Designing a nanobody against nucleoside diphosphate kinase

The surface this nanobody covers on a Bacillota nucleoside diphosphate kinase centers on a helix and its neighboring loops, where charged, polar and hydrophobic side chains mingle. All structures and binding effects described here are inferred by computation, not measured.

The target sequence: MERTLVLIKPDGVRRKLIGKIISFYEKKNLNIIALKMLRVNRELAEEHYSQHKGRQYFNELIEYITEGKLCAMVIEGRDAITIVRNINGNKDPKIAPMGSIRGIYASDTTKNLVHASDNMENAEKEIKIWFPEFEIC

The starting nanobody: EVQLVESGGGLVQPGGSLRLSCAASGGTYRIAFMGWFRQAPGKEREFVAAIGMILGLTAYADSVKGRFTISADNSKNTAYLQMNSLKPEDTAVYYCAKFNEYGPDDWGQGTLVTVSS

Predicted structure:
């Protein structure tokens, strides 16, 4: 059983897509084992994106995920990391698969609705960043 | 750290068909997406098709929709591009790629496809 961190970013919340996005994951029989809504402060955002520190786009990433409320969750299931990434689709909507979240809903590459951990090592780190252990069911 | 090996290129007449393969090996983590880009002489590399390796969801460039079909075999960690109704403008070097969230990050060496009468 794998675990992955998923964020519905502020544009997904603002556009009232929380339920629609969550249904994609549940439709694949994945378990939501933690779920919360919060406003992300800069310290949390910088910890989450620490691998991107020093990149030209780093401040844009921070400004984006702190611009409003977001929904964070831990999703669990067999092959969950890869399944969730397939469900989310490619960040560029021009090449995102038509049945993916980004293929259906995203309109530009800057604000792309969702985040998912890209591998097991990063999933473990990101889950600890966003969820203390007692918040995970 | 992932190695991508393409095969299946060659010379074909207009209207003909070819099937490209891309086998992936190595790497620490499962590959989420594979796909194809192509580059004609004097032009930039352009997107052709992509597939999610576990769910099979696909994306195609408008210029190849209805003619090309991408598929995957998870047990062999391999993607296939079936190219039908080939046209001279499909002539290019076709590169297999592994995709991360931001786009392609590992490339094969390319295989030449030439469509000429």
């Amino acid at each position: 059983m794998e675990r992955t961190l998923v964020l519905i970013k502020p544009d997904g919340v603002r556009r009232k897509l929380i339920g629609k996005i969550i249904s994609f994951y549940e439709k694949k029989n994945l378990n939501i084992i933690a779920l919360k809504m919060l406003r992300v402060n800069r310290e949390l955002a910088e910890e989450h994106y620490s691998q991107h520190k020093g990149r030209q786009y780093f401040n844009e990433l921070i400004e984006y995920i702190t611009e409003g409320k977001l929904c964070a969750m831990v999703i669990e299931g067999r092959d969950a990391i890869t399944i969730v990434r397939n469900i989310n689709g490619n960040k560029d909507p021009k090449i995102a698969p038509m049945g993916s979240i980004r293929g259906i809903y995203a309109s530009d590459t800057t604000k792309n609705l969702v985040h998912a951990s890209d591998n097991m090592e990063n999933a473990e780190k990101e889950i600890k960043i966003w969820f203390p252990e007692f918040e995970i069911c | 750290e992932v190695q991508l090996v393409e095969s299946g290129g060659g010379l074909v007449q207009p209207g003909g068909s070819l099937r490209l393969s891309c086998a992936a090996s190595g790497g620490t983590y499962r590959i989420a997406f594979m796909g194809w880009f192509r580059q004609a002489p004097g032009k930039e590399r352009e997107f052709v098709a992509a597939i999610g390796m576990i769910l099979g969801l696909t994306a195609y460039a408008d210029s190849v929709k209805g003619r090309f079909t991408i598929s995957a075999d998870n047990s062999k960690n391999t993607a296939y591009l079936q190219m039908n109704s080939l046209k001279p403008e499909d002539t290019a070097v076709y590169y297999c790629a592994k995709f991360n969230e931001y786009g392609p990050d590992d490339w094969g060496q390319g295989t030449l496809v030439t469509v000429s009468s």

Numbering runs sequentially along each chain, not by an antibody scheme. Each mutant is made from the parent, the best nanobody so far.

What happens on changing tyrosine 29 to lysine and isoleucine 31 to serine in CDR1, the first binding loop? The tyrosine rests on target Asn119 and hydrogen-bonds to Glu121, while the isoleucine grazes Thr82. The mutant ranks lower. It has no reliably modelled placement, so the cause is unclear.

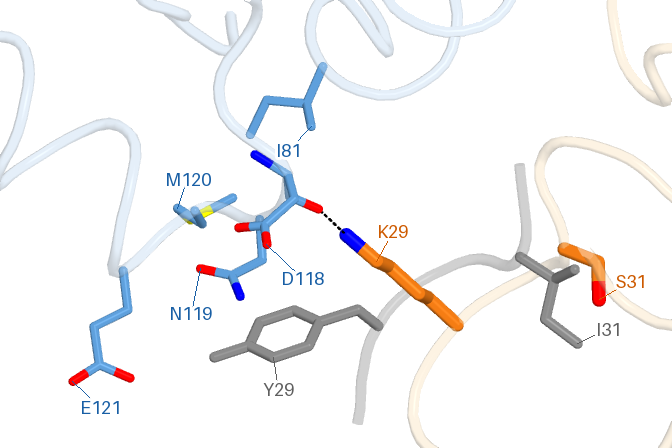
Tyrosine 29 to lysine and isoleucine 31 to serine, with old side chains gray, new ones orange, and target residues including Asn119 and Glu121 blue. Only one of the repeated predictions is pictured each time, with dashes for its possible hydrogen bonds; the discussion ignores those that don't recur across predictions.

How about tyrosine 29 to glycine, with phenylalanine 99 to leucine in CDR3, where the phenylalanine leans on target Ile95? This pair is expected to hurt. Again no convincing complex emerges. Losing the tyrosine's contacts may matter in both mutants, but neither isolates it.

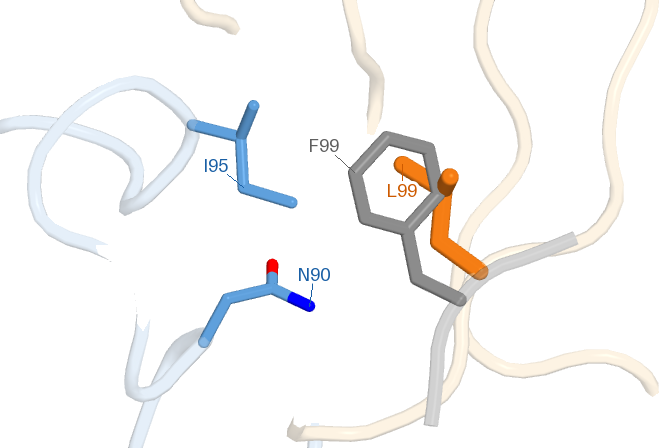
Phenylalanine 99 to leucine, with target Asn90 and Ile95.

CDR1's Ala32 lies against target Arg85 and makes a backbone hydrogen bond to Asn86, while CDR3's Asn100 brushes target Arg85 and Asn90. What follows from alanine 32 to proline and asparagine 100 to lysine? They are predicted to impair binding severely. The placement becomes uncertain, perhaps because proline constrains a backbone used for hydrogen bonding, though lysine may contribute.

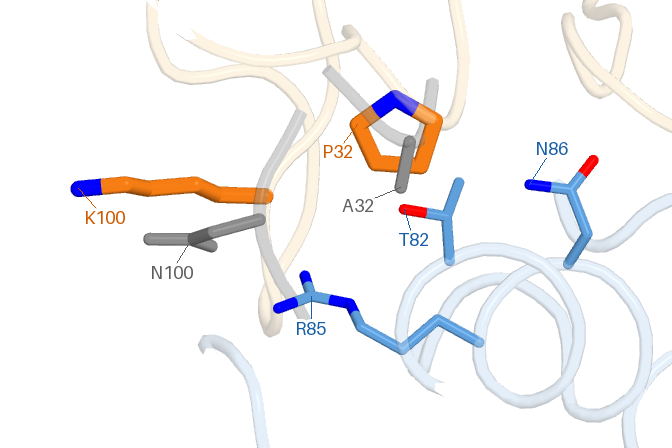
Alanine 32 to proline and asparagine 100 to lysine, with target Arg85 and Asn86.

What of arginine 30 to tyrosine, replacing a CDR1 residue that forms a salt bridge with target Asp79 and touches Thr82? It underperforms in silico. No dependable arrangement appears, suggesting that in this parent nothing makes up for the lost charge pair.

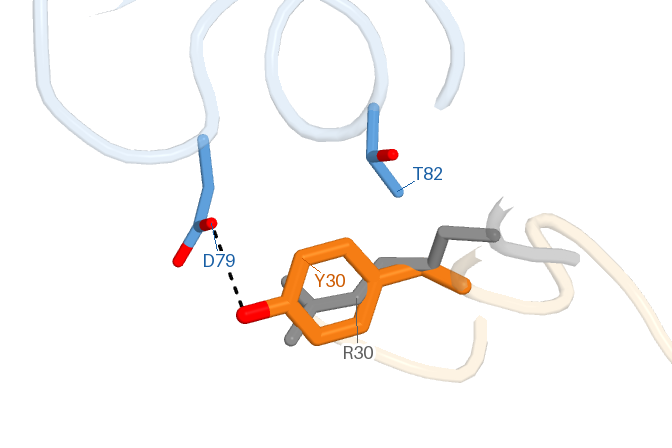
Arginine 30 to tyrosine, with target Asp79 and Thr82.

In CDR2, Gly52 only skims target Asn86. What does glycine 52 to alanine do? It is predicted to boost binding greatly, and this mutant becomes the parent. Alanine settles against Asn86, although binder Met53 loses its backbone hydrogen bond there. The added methyl probably fills a small gap and may steady the loop.

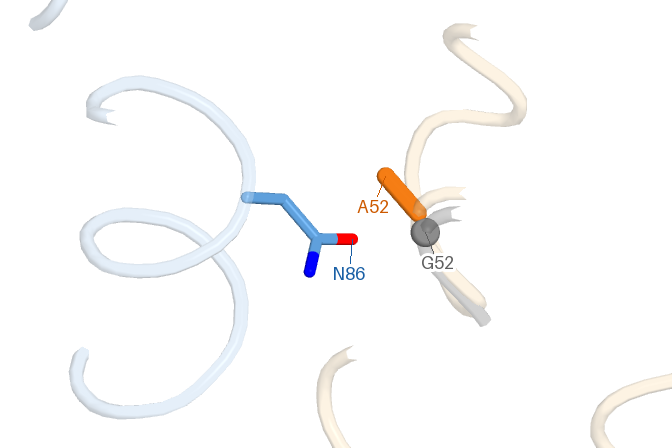
Glycine 52 to alanine, with target Asn86.

How do alanine 32 to histidine, alanine 52 to asparagine and isoleucine 54 to asparagine fare together? Both alanines contact target Asn86, and CDR2's Ile54 covers target Asp79, Thr82 and Ile83. The mutant ranks far lower. It cannot be placed with confidence, and crowding at the alanine sites or lost hydrophobic contact could explain why.

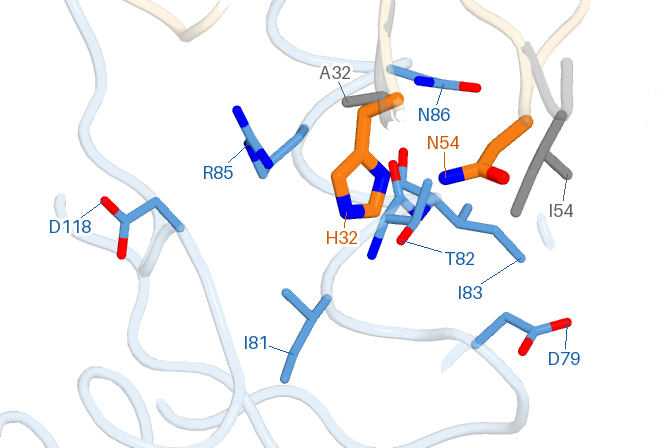
Isoleucine 54 to asparagine and alanine 32 to histidine, overlaid on the parent's pose, with target Ile83, Arg85 and Asn86.

What about arginine 30 to histidine, phenylalanine 99 to tyrosine and glycine 103 to aspartate? The arginine pairs with target Asp79, the phenylalanine meets Ile95, and the CDR3 glycine grazes Asn90. The trio is expected to hurt badly. Histidine keeps Thr82 but lacks the salt bridge, tyrosine moves to Asn90, and aspartate finds no lasting partner. Binder Tyr29 and Ala32 also lose contacts, apparently outweighing a new backbone hydrogen bond from binder Asn100 to target Arg85.

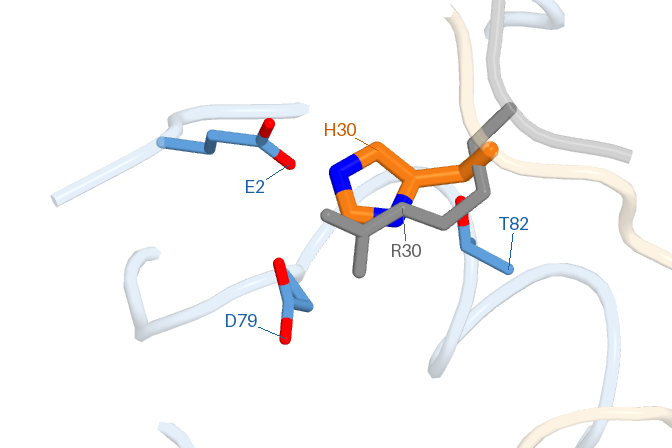
Arginine 30 to histidine, with target Asp79 and Thr82.

What if arginine 30 to tyrosine, removing the Asp79 salt bridge, comes with leucine 57 to methionine in CDR2, where leucine lies over target Pro97, Gly99 and Ser100? This mutant outperforms the parent in silico and replaces it. The nanobody shifts, and tyrosine nestles against target Ile81, Asp118, Asn119 and Met120, with a backbone hydrogen bond to Arg85. Methionine reaches target Asn86 and Met98, while binder Tyr29 loses its contacts. Since the same tyrosine ranked lower earlier, binder Ala52, Met57 or both may let the ring reach this patch.

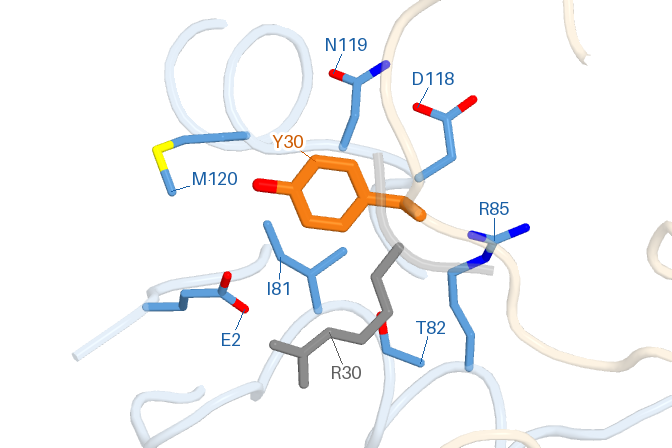
Arginine 30 to tyrosine, with target Ile81, Arg85, Asn119 and Met120.

What comes of tyrosine 30 to arginine, alanine 52 to glycine and phenylalanine 99 to leucine, at residues touching the target's Ile81 patch, Asn86 and Ile95 respectively? They are predicted to diminish binding sharply. The nanobody moves and regains the Asp79 salt bridge, but glycine and leucine hardly reach the target. Thinner packing at several sites is the likely cost.

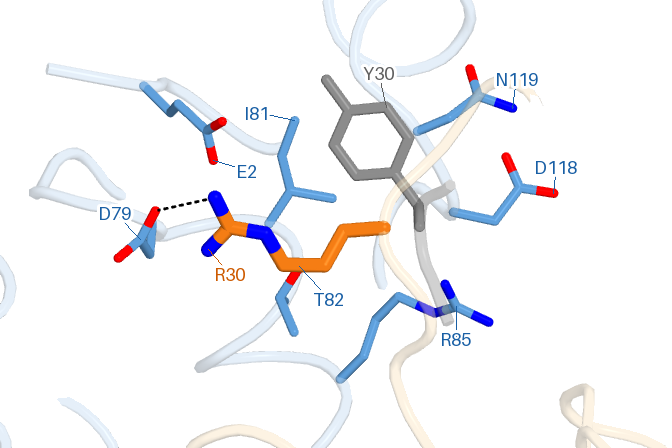
Tyrosine 30 to arginine, with target Asp79, Ile81 and Asn119.

And tyrosine 30 to lysine alone, exchanging the ring on that patch for a flexible, positive side chain? The mutant ranks much lower. Lysine pairs with target Asp79 as the nanobody shifts, and binder Phe33 and Met57 leave target Met98. In this background, broad aromatic packing seems worth more than a salt bridge.

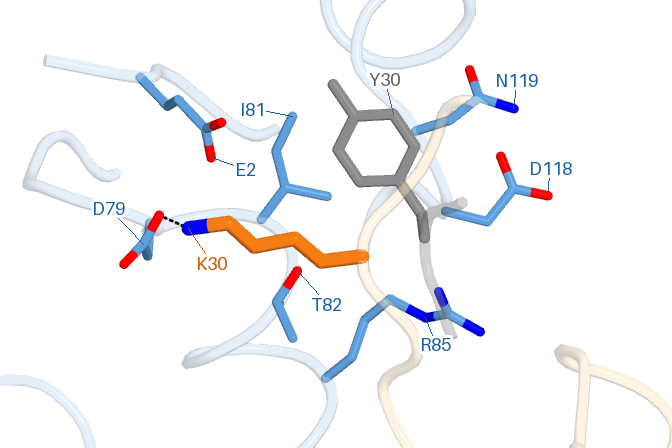
Tyrosine 30 to lysine, with target Asp79, Ile81 and Arg85.

With binder Ala32 against target Arg85 and binder Phe99 against target Ile95, how do alanine 32 to glutamate and phenylalanine 99 to valine perform? They underperform heavily in silico. No trustworthy complex results. Glutamate could in principle pair with arginine, but there may be too little room, and valine's share is unknown.

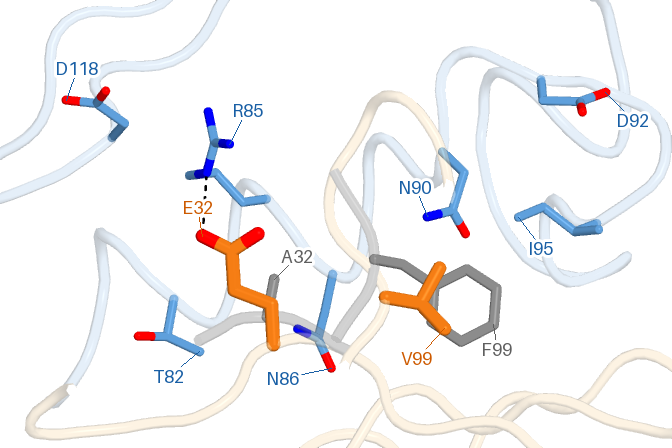
Alanine 32 to glutamate and phenylalanine 99 to valine, with target Arg85, Asn86 and Ile95.

CDR2's Leu55 sits among target Lys28, Ile83 and Asn86, with a backbone hydrogen bond to the last. What is the effect of leucine 55 to asparagine? It is predicted to impair binding greatly. The nanobody's position becomes doubtful. Asparagine is similar in size but polar, so the site probably needs hydrophobic character.

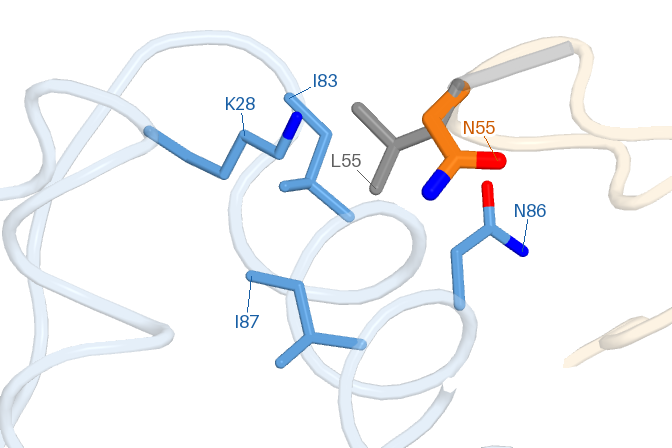
Leucine 55 to asparagine, overlaid on the parent's pose, with target Lys28, Ile83 and Asn86.

What about isoleucine 54 to lysine with leucine 55 to tyrosine, at neighbors that both touch target Ile83? This mutant ranks far below the parent. It lacks a reliable placement, possibly because charge or extra bulk fits poorly against the helix.

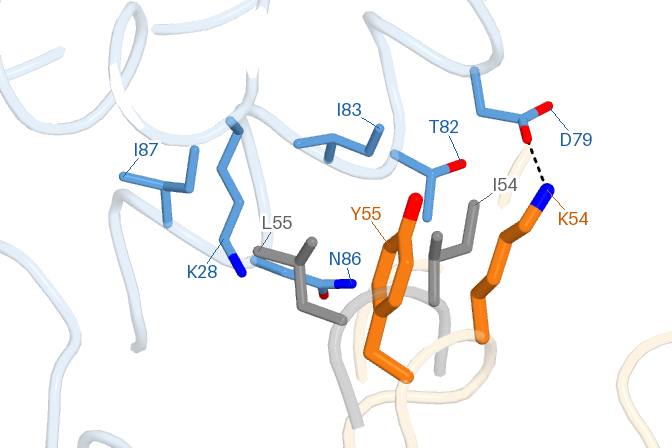
Isoleucine 54 to lysine and leucine 55 to tyrosine, with target Lys28, Asp79 and Ile83.

Binder Asn100 now makes a backbone hydrogen bond to target Asn90. How does asparagine 100 to aspartate fare? It is expected to hurt. The bond survives, but binder Phe33, Met57 and Ala59 lose target Met98, with the first two moving to adjacent loop residues. The added charge may be responsible, though the local contacts do not show how.

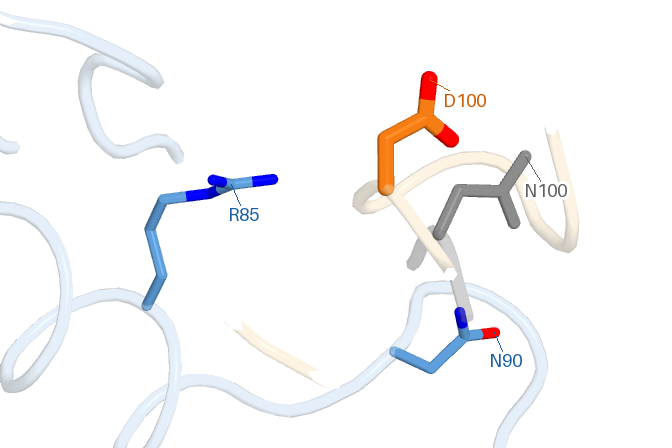
Asparagine 100 to aspartate, with target Arg85 and Asn90.

What happens with phenylalanine 33 to tyrosine, phenylalanine 99 to arginine and glutamate 101 to aspartate? CDR1's Phe33 touches target Arg85, Asn86, Gly89 and Met98, binder Phe99 meets target Ile95, and CDR3's Glu101 contacts target Asn90 and Arg102. The combination is predicted to improve binding and becomes the parent. In a shifted pose, tyrosine hydrogen-bonds to the Asn86 backbone and aspartate forms a salt bridge with Arg85, while the new arginine makes only glancing contact. The added polar bonds plausibly explain the gain, but no single mutation can be credited.

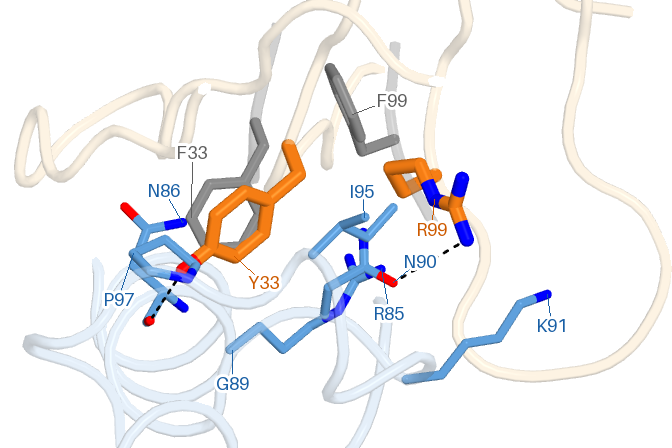
Phenylalanine 33 to tyrosine and phenylalanine 99 to arginine, with target Arg85, Asn86 and Ile95.

In CDR1, Thr28 has no stable target contact, whereas Tyr33 bonds to target Asn86 and rests on Gly89 and Pro97. What do threonine 28 to valine and tyrosine 33 to arginine do? They are predicted to diminish binding markedly. No credible placement remains. Losing the ring is the likelier cause, though the two mutations are not separated.

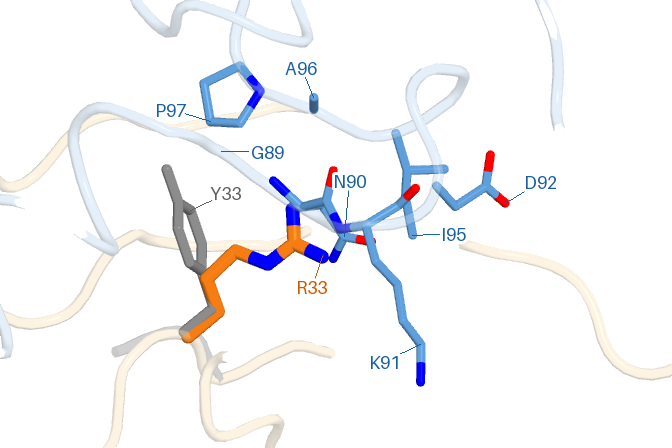
Tyrosine 33 to arginine, overlaid on the parent's pose, with target Gly89, Ile95 and Pro97.

The best design overall carries Tyr30, Tyr33, Ala52, Met57, Arg99 and Asp101. It ranks far above the start, with a confidently modelled interface.

Its sequence: EVQLVESGGGLVQPGGSLRLSCAASGGTYYIAYMGWFRQAPGKEREFVAAIAMILGMTAYADSVKGRFTISADNSKNTAYLQMNSLKPEDTAVYYCAKRNDYGPDDWGQGTLVTVSS

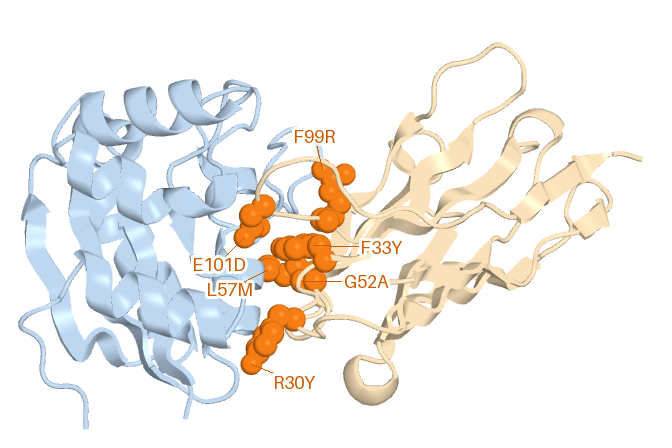
The final complex, with the target pale blue, the binder pale orange and side chains that differ from the start as orange spheres.

The predictions favor a binder that fits closely around target Asn86. That means small alanines at binder positions 32 and 52, hydrophobic Ile54 and Leu55 along the helix, an aromatic hydrogen-bond donor at 33, and Met57 reaching the target's Pro97 loop. With Ala52 and Met57 present, they also favor binder Tyr30 against target Ile81, Asn119 and Met120.

CDR3 supplies complementary charges in the model, with its Asp101 meeting target Arg85 and its Asp105 meeting target Lys91, while its Tyr102 hydrogen-bonds to target Tyr49 and His115. No mutant tests binder positions 102 or 105. The predictions argue against a polar replacement for binder Leu55, lysine for Tyr30 and aspartate for Asn100. Less certainly, since those mutations come only in combinations, they also discourage proline or bulk at 32, polar or charged side chains at 54, and giving up the ring at 33.